# A minibinder against an eL8/eL30/eS12/Gadd45 domain protein

The starting design was a helical minibinder of 80 residues, set against a ribosomal protein eL8/eL30/eS12/Gadd45 domain-containing protein from a Clostridiales bacterium. All structures and outcomes here were computed, and none was measured by experiment.

Target sequence: MLNEDKPYHLISLAYKGGNLVTGTELCRSAISKGKAKLVLLSGDCSDNTRKLFTDKCLHKGIPIRIFGTKSRLGRAVGKVDRAVAAVLDEGFSREILKLIDT

Starting binder: MILSKKSEEERRKIFKKLYEILKKKFSKNLVENLLFIVNHFSKDFSKEKLEEAVKYFKKNFKPQVAKEALKELEKIISLQ

Modelled complex:
């Protein structure tokens, strides 16, 4: 059983299907355009990154969660360390939230 | 009393107490995320900010989680 890995499995699937973006600029754009349904912050992201996305998400009422590490998020999307991801699909968002909020 | 007006030590004790209470009910991940949001709103617990916090919790967490987290938050605020 991959309890801590289950959210990352869904993240990988969402990324492969074009339902998730990563990186500060793409995530900021997705939030601004109303496309982001869930924002995920790695637990070891910088204070500046955390403040930026928290402020934006709380203002727009978008779910935001701190989960895992930059290294693990990067691995899930085939990249080096990633501080932030935005899920663009309501279905993936709900399923990922279920796993994080367990 | 507004949490933003308390010393850093007093704020830390309040958040530690809130963490210990909530972890009895919820997982570590969930508690950390609830407190993350409370910390964001704690700079100004004006009536307007409290209403924003309530709205956010109800929209973005499951109803039972939101209900319990808000209950504990209100207790801490009423004691301030």
């Amino acid at each position: 059983m991959l309890n801590e890995d289950k959210p990352y499995h869904l993240i990988s699937l969402a990324y492969k299907g074009g339902n998730l973006v990563t990186g500060t600029e793409l995530c900021r754009s997705a939030i601004s355009k109303g496309k982001a349904k869930l924002v995920l912050l790695s637990g070891d992201c910088s204070d500046n990154t955390r403040k930026l996305f928290t402020d934006k998400c709380l203002h727009k009422g978008i779910p935001i969660r701190i989960f895992g590490t930059k290294s693990r998020l990067g691995r899930a999307v085939g990249k080096v360390d990633r501080a932030v991801a935005a899920v663009l699909d309501e279905g993936f968002s709900r399923e990922i939230l279920k796993l994080i909020d367990t | 009393m507004i949490l933003s007006k308390k010393s850093e030590e007093e704020r830390r004790k309040i958040f530690k107490k809130l963490y210990e209470i909530l972890k009895k009910k919820f997982s570590k991940n969930l508690v950390e995320n609830l407190l993350f949001i409370v910390n964001h709103f704690s700079k100004d617990f004006s009536k307007e900010k409290l209403e924003e916090a309530v709205k956010y919790f109800k929209k973005n967490f499951k109803p039972q989680v939101a209900k319990e987290a808000l209950k504990e938050l209100e207790k801490i605020i009423s004691l301030q």

The binder sat across a target helix and the neighboring strand, from I64 to F67. On binder helix 2, N29 and L30 met target F67 and D101, respectively, N33 and F36 lay against the strand, and H40 and F41 covered target L58. From helix 3, Y56, K59 and N60 followed the target backbone between G61 and R65, and binder F61, in the next loop, rested on target R65.

## Step 1: I37T

Binder I37, on helix 2, only grazed target L58 and I64. Bearing I37T, the binder was predicted to bind less strongly. Threonine kept just a faint touch on L58. A smaller, more polar side chain probably suited this hydrophobic patch less well.

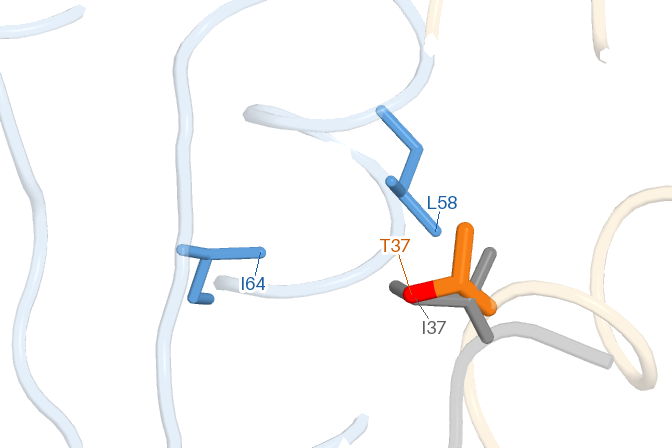
I37T beside target L58 and I64, with the old side chain gray, the new one orange and target residues blue. In every panel, a dashed line is a polar contact in that particular model; the text follows the consensus of the predictions, so the two can differ.

## Step 2: N60L

Binder N60 packed on target P63 and hydrogen-bonded through its backbone to target R65. N60L came out behind the running best in the prediction. Leucine kept the backbone bond but moved onto target L58, and binder Y56 lost its bonds to the target backbone. Despite new contacts from binder S27 and N29, the bulkier residue seemed to cost more by unsettling its neighbor.

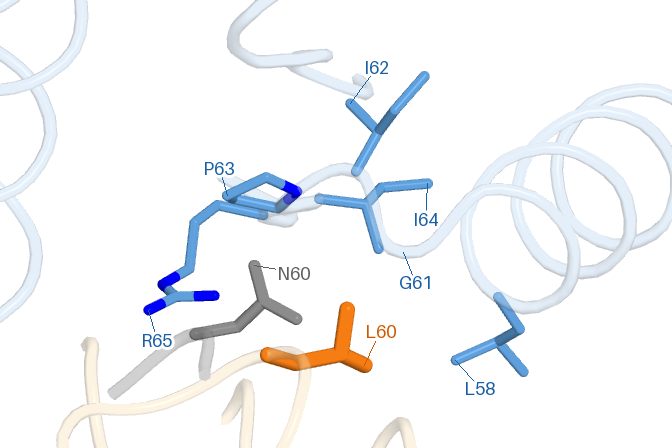
N60L with target L58 and G61 through R65.

## Step 3: F61Y

The ring of binder F61 lay on target R65. The F61Y variant's predicted affinity stayed about level with the running best, and the change was not kept. Tyrosine preserved the packing and added a hydrogen bond to R65, while binder Y56 lost some of its hold. Either ring apparently served against the arginine.

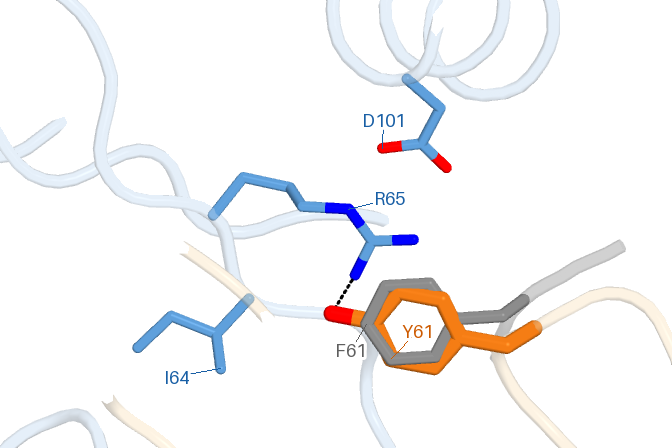
F61Y with target I64, R65 and D101.

## Step 4: F61A

This change removed the binder ring that covered target R65. The computed verdict was strongly detrimental. Alanine scarcely reached target R65 or D101. Arginine's flat guanidinium group pairs well with an aromatic face, which a methyl group presumably could not replace.

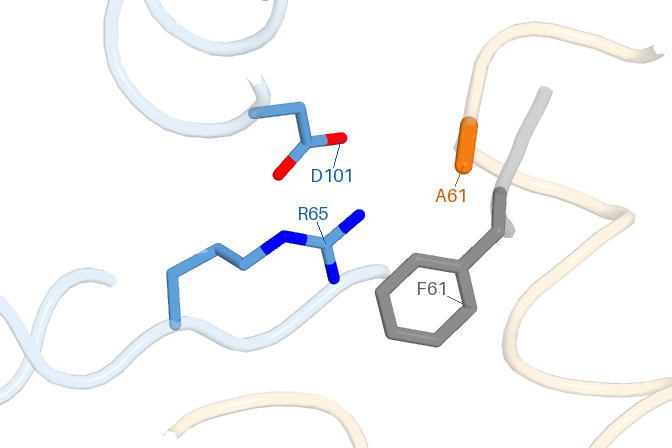
F61A with target R65 and D101.

## Step 5: N33V

Binder N33 packed on target R65 and hydrogen-bonded to the backbone of target I66. With N33V, the binder was expected to bind far less strongly. The model gave no reliable placement, so there were no new contacts to read. Valine's side chain cannot hydrogen-bond, and losing the link to the strand was a plausible cause.

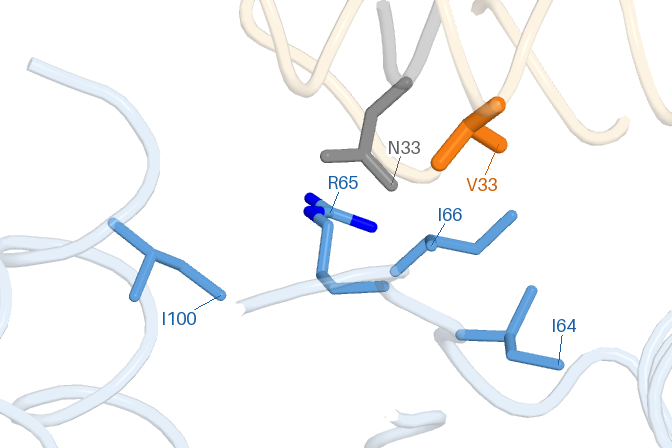
N33V with target I64, R65, I66 and I100.

## Step 6: K23R

Binder K23, on helix 1, had no lasting contact with the target. K23R was predicted to run level with the running best and was set aside. Arginine made no steady contact either, and exchanging positive residues away from the interface probably altered little.

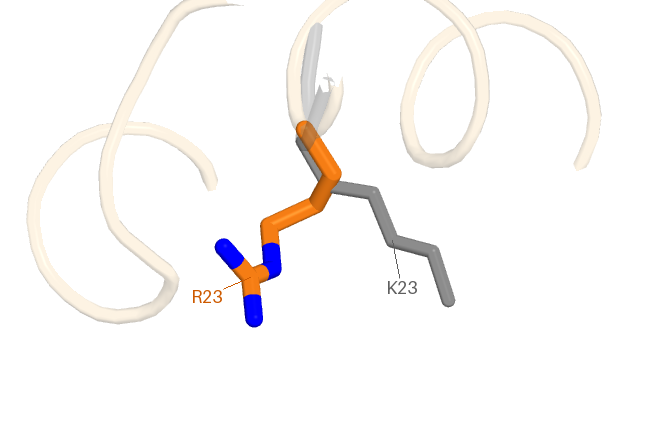
K23R, with no target residue near enough to draw.

## Step 7: A69L

Binder A69, on helix 4, also lay clear of the target. The A69L variant's modelled affinity rose above the running best, and the change was carried forward. Leucine did not engage the target, so the contacts did not explain the gain. Better packing within the binder was one untested possibility.

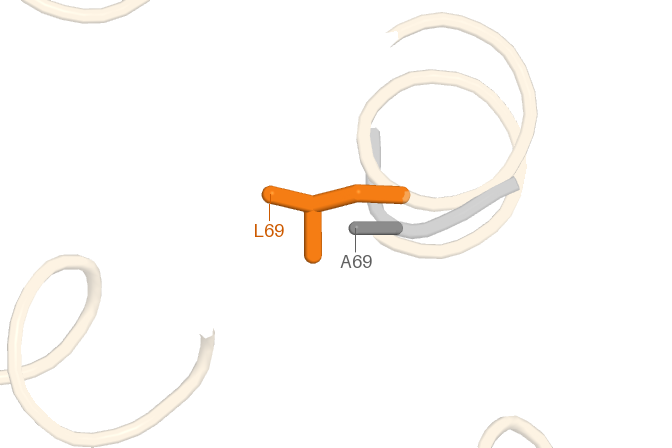
A69L, with no target residue close enough to show.

## Step 8: I37Y

In the A69L background, binder I37 still brushed target L58 and I64. I37Y was computed to be very damaging. Tyrosine packed on both and hydrogen-bonded to target R65 and the I64 backbone, but binder Y56 lost its contacts with target G61 and I62. The ring likely crowded that neighbor. Together with threonine, this suggested a space suited to a medium hydrophobic residue.

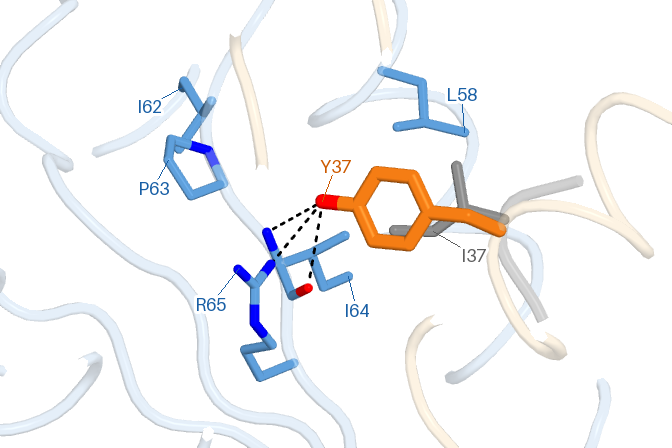
I37Y with target L58 and I62 through R65.

## Step 9: L30H

Binder L30 packed on target D101, near the end of that chain. Carrying L30H, the binder was predicted to bind much more weakly. Histidine kept the packing and added a bond to the D101 backbone, while binder K59 lost its bond to target G61. These shifts hardly explained so large a drop; perhaps leucine's nonpolar shape helped seat helix 2.

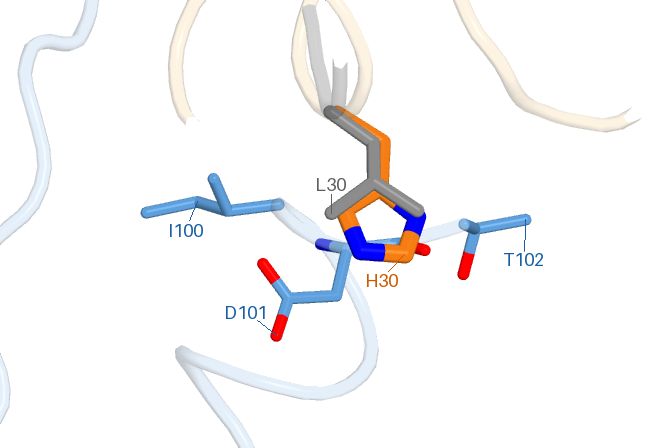
L30H with target I100, D101 and T102.

## Step 10: N60Q

In this background, binder N60 bonded to the backbone of target G61 as well as contacting target P63 and R65. N60Q fell behind the running best in the calculation. Glutamine lost the G61 bond, reached target L58 and bonded to the I62 and I64 backbone, while binder Y56 lost its hold on G61 and I62. The longer amide appeared to compete for the tyrosine's partners.

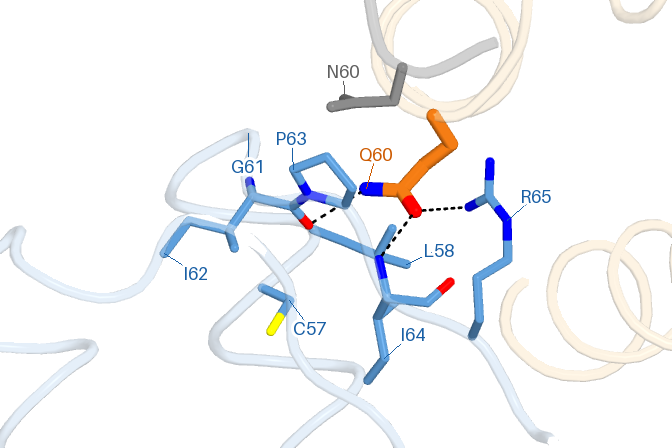
N60Q with target C57, L58 and G61 through R65.

## Step 11: F61G

Binder F61, still resting on target R65, lost its whole side chain here. The variant's predicted affinity sank far below the running best. Glycine made no stable contact, and binder Y56 loosened too, despite gains at binder S27 and N29. As with alanine, the missing ring was the likely cause, possibly compounded by a more flexible loop.

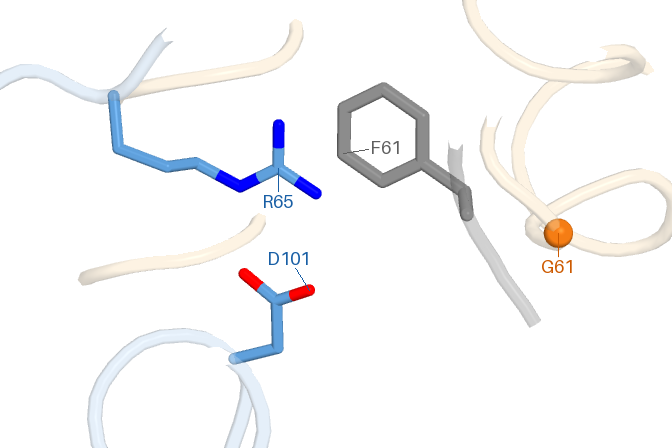
F61G with target R65 and D101.

## Step 12: Y56R

Binder Y56 packed on target L58, G61 and I62 and bonded to the backbone of I62 and I64. The modelled effect of Y56R was severely detrimental. Arginine found no settled contact, binder K59 and N60 lost their bonds to target G61, and binder H40 shifted from target L58 toward K51. The rigid ring and its hydroxyl had probably organized this region in a way a flexible, charged chain could not.

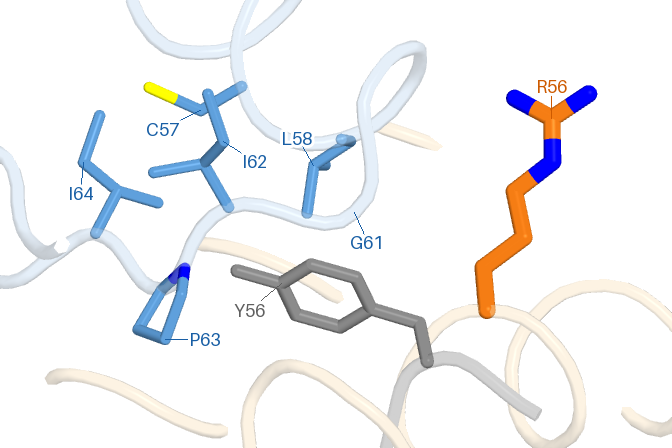
Y56R with target C57, L58 and G61 through I64.

## Step 13: N29R

In the running best, binder N29 only lightly touched target F67 and I100. Bearing N29R, the binder was predicted to bind more strongly, and N29R/A69L became the running best. Arginine formed a salt bridge with target E4, packed on F67 and I100, and bonded to the backbone of L99 and I100. It likely suited the spot because its long stem could cover nonpolar surface while its charged tip reached the acid and backbone carbonyls.

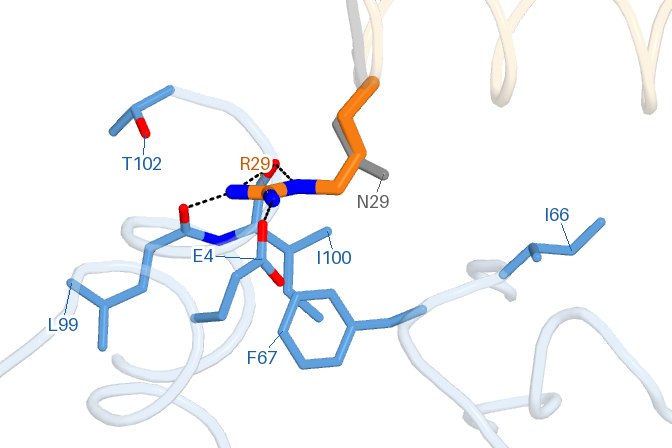
N29R with target E4, I66, F67, L99, I100 and T102.

## Step 14: N60Q

This change was repeated in N29R/A69L, where binder N60 still contacted target G61, P63 and R65. The prediction placed it behind the running best. Glutamine now kept those contacts, but binder Y56 lost its packing on target I62 and binder K59 its bond to G61. Every larger residue tried here disturbed a neighbor, suggesting that room was limited.

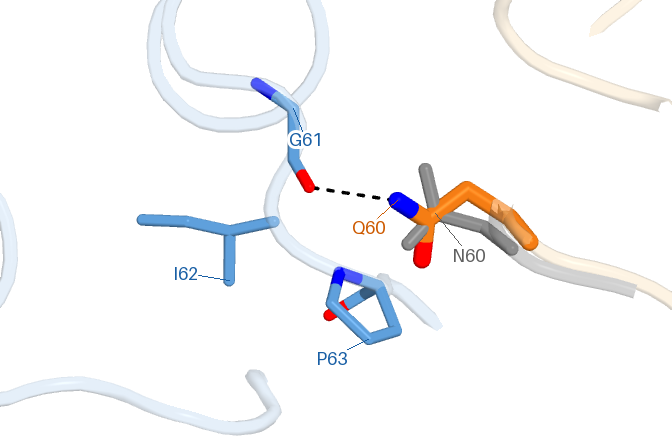
N60Q in the N29R/A69L background, with target G61, I62 and P63.

## Step 15: F36T

Binder F36 spanned target T54, I64 and I66, between the helix and the strand. The F36T variant's expected affinity dropped below the running best. Threonine reached only I66, and was probably too short to cover this largely nonpolar surface.

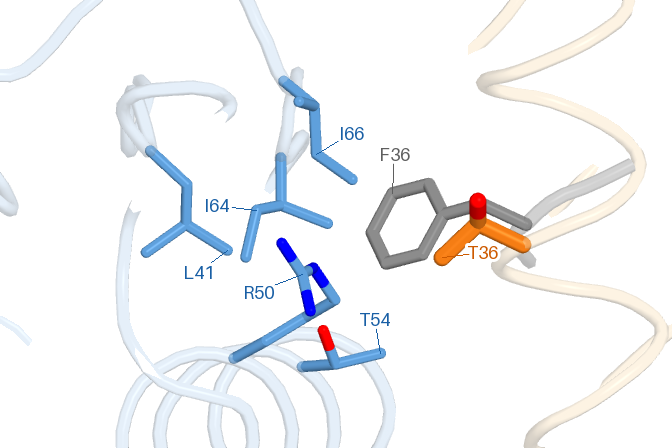
F36T with target L41, R50, T54, I64 and I66.

## Step 16: K49R

Binder K49, on helix 3, had no persistent partner on the target. K49R was computed to be inconsequential and was not retained. Arginine also stayed off the target and preserved the charge, which likely explained the indifference.

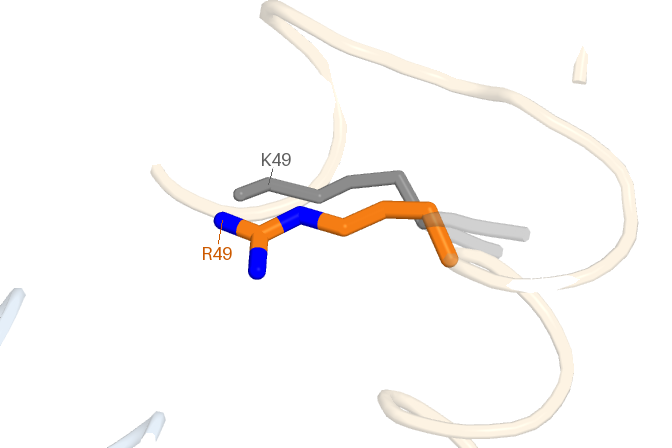
K49R, with no target residue within drawing distance.

## Step 17: I2K

Binder I2, in the N-terminal loop, made no steady contact with the target. With I2K, predicted binding strength was essentially unchanged, and the running best stood. Lysine found no partner either, so the added charge was presumably too remote to matter.

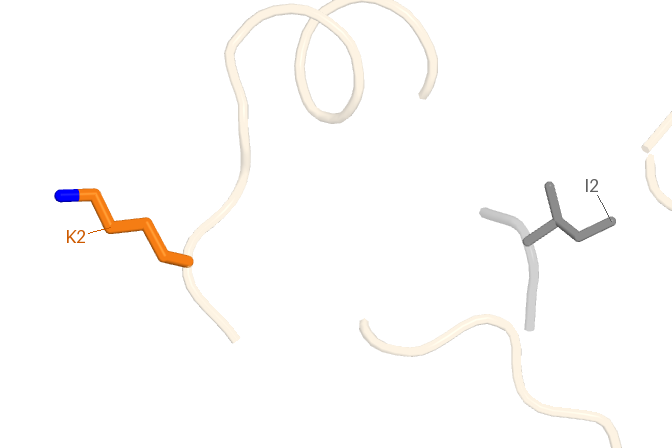
I2K, with the old binder laid onto the new pose and no target residue near enough to draw.

## What the target wanted

The best design overall was N29R/A69L, which had a confidently modelled interface and was predicted to bind better than the start.

Final binder: MILSKKSEEERRKIFKKLYEILKKKFSKRLVENLLFIVNHFSKDFSKEKLEEAVKYFKKNFKPQVAKELLKELEKIISLQ

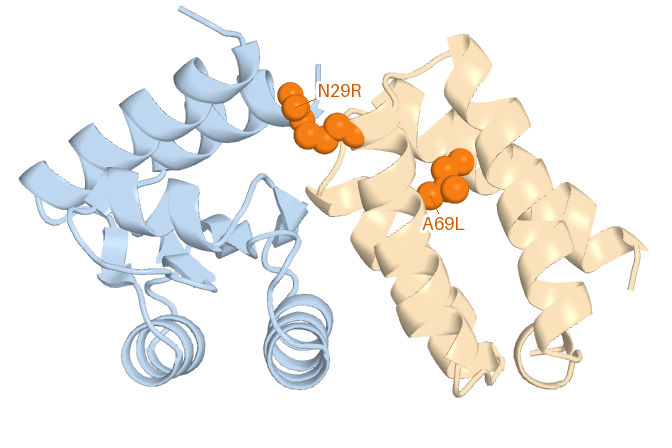
The final complex, with the target pale blue, the binder pale orange and the changed side chains, R29 and L69, as orange spheres.

The predictions favored an interface carried by binder helices 2 and 3 and the following loop. They preferred aromatic side chains on the binder at F36, over target T54, I64 and I66; at Y56, against target L58 and the I62 and I64 backbone; and at position 61, where phenylalanine or tyrosine covered target R65. Binder H40 and F41 also packed on L58 but were never varied.

The target's exposed backbone appeared best matched by compact amides at binder N33 and N60, and the corner around target E4, F67 and I100 by arginine at binder position 29. Medium hydrophobic residues were favored at binder L30 and I37, and leucine at 69 helped for reasons the contacts did not reveal.

The models argued against removing the aromatic rings, giving up the amide at binder position 33, putting polar residues at 30 or 37, and crowding Y56 with larger neighbors. An added hydrogen bond was no guarantee of better predicted binding, especially when it came at the expense of contacts already in place.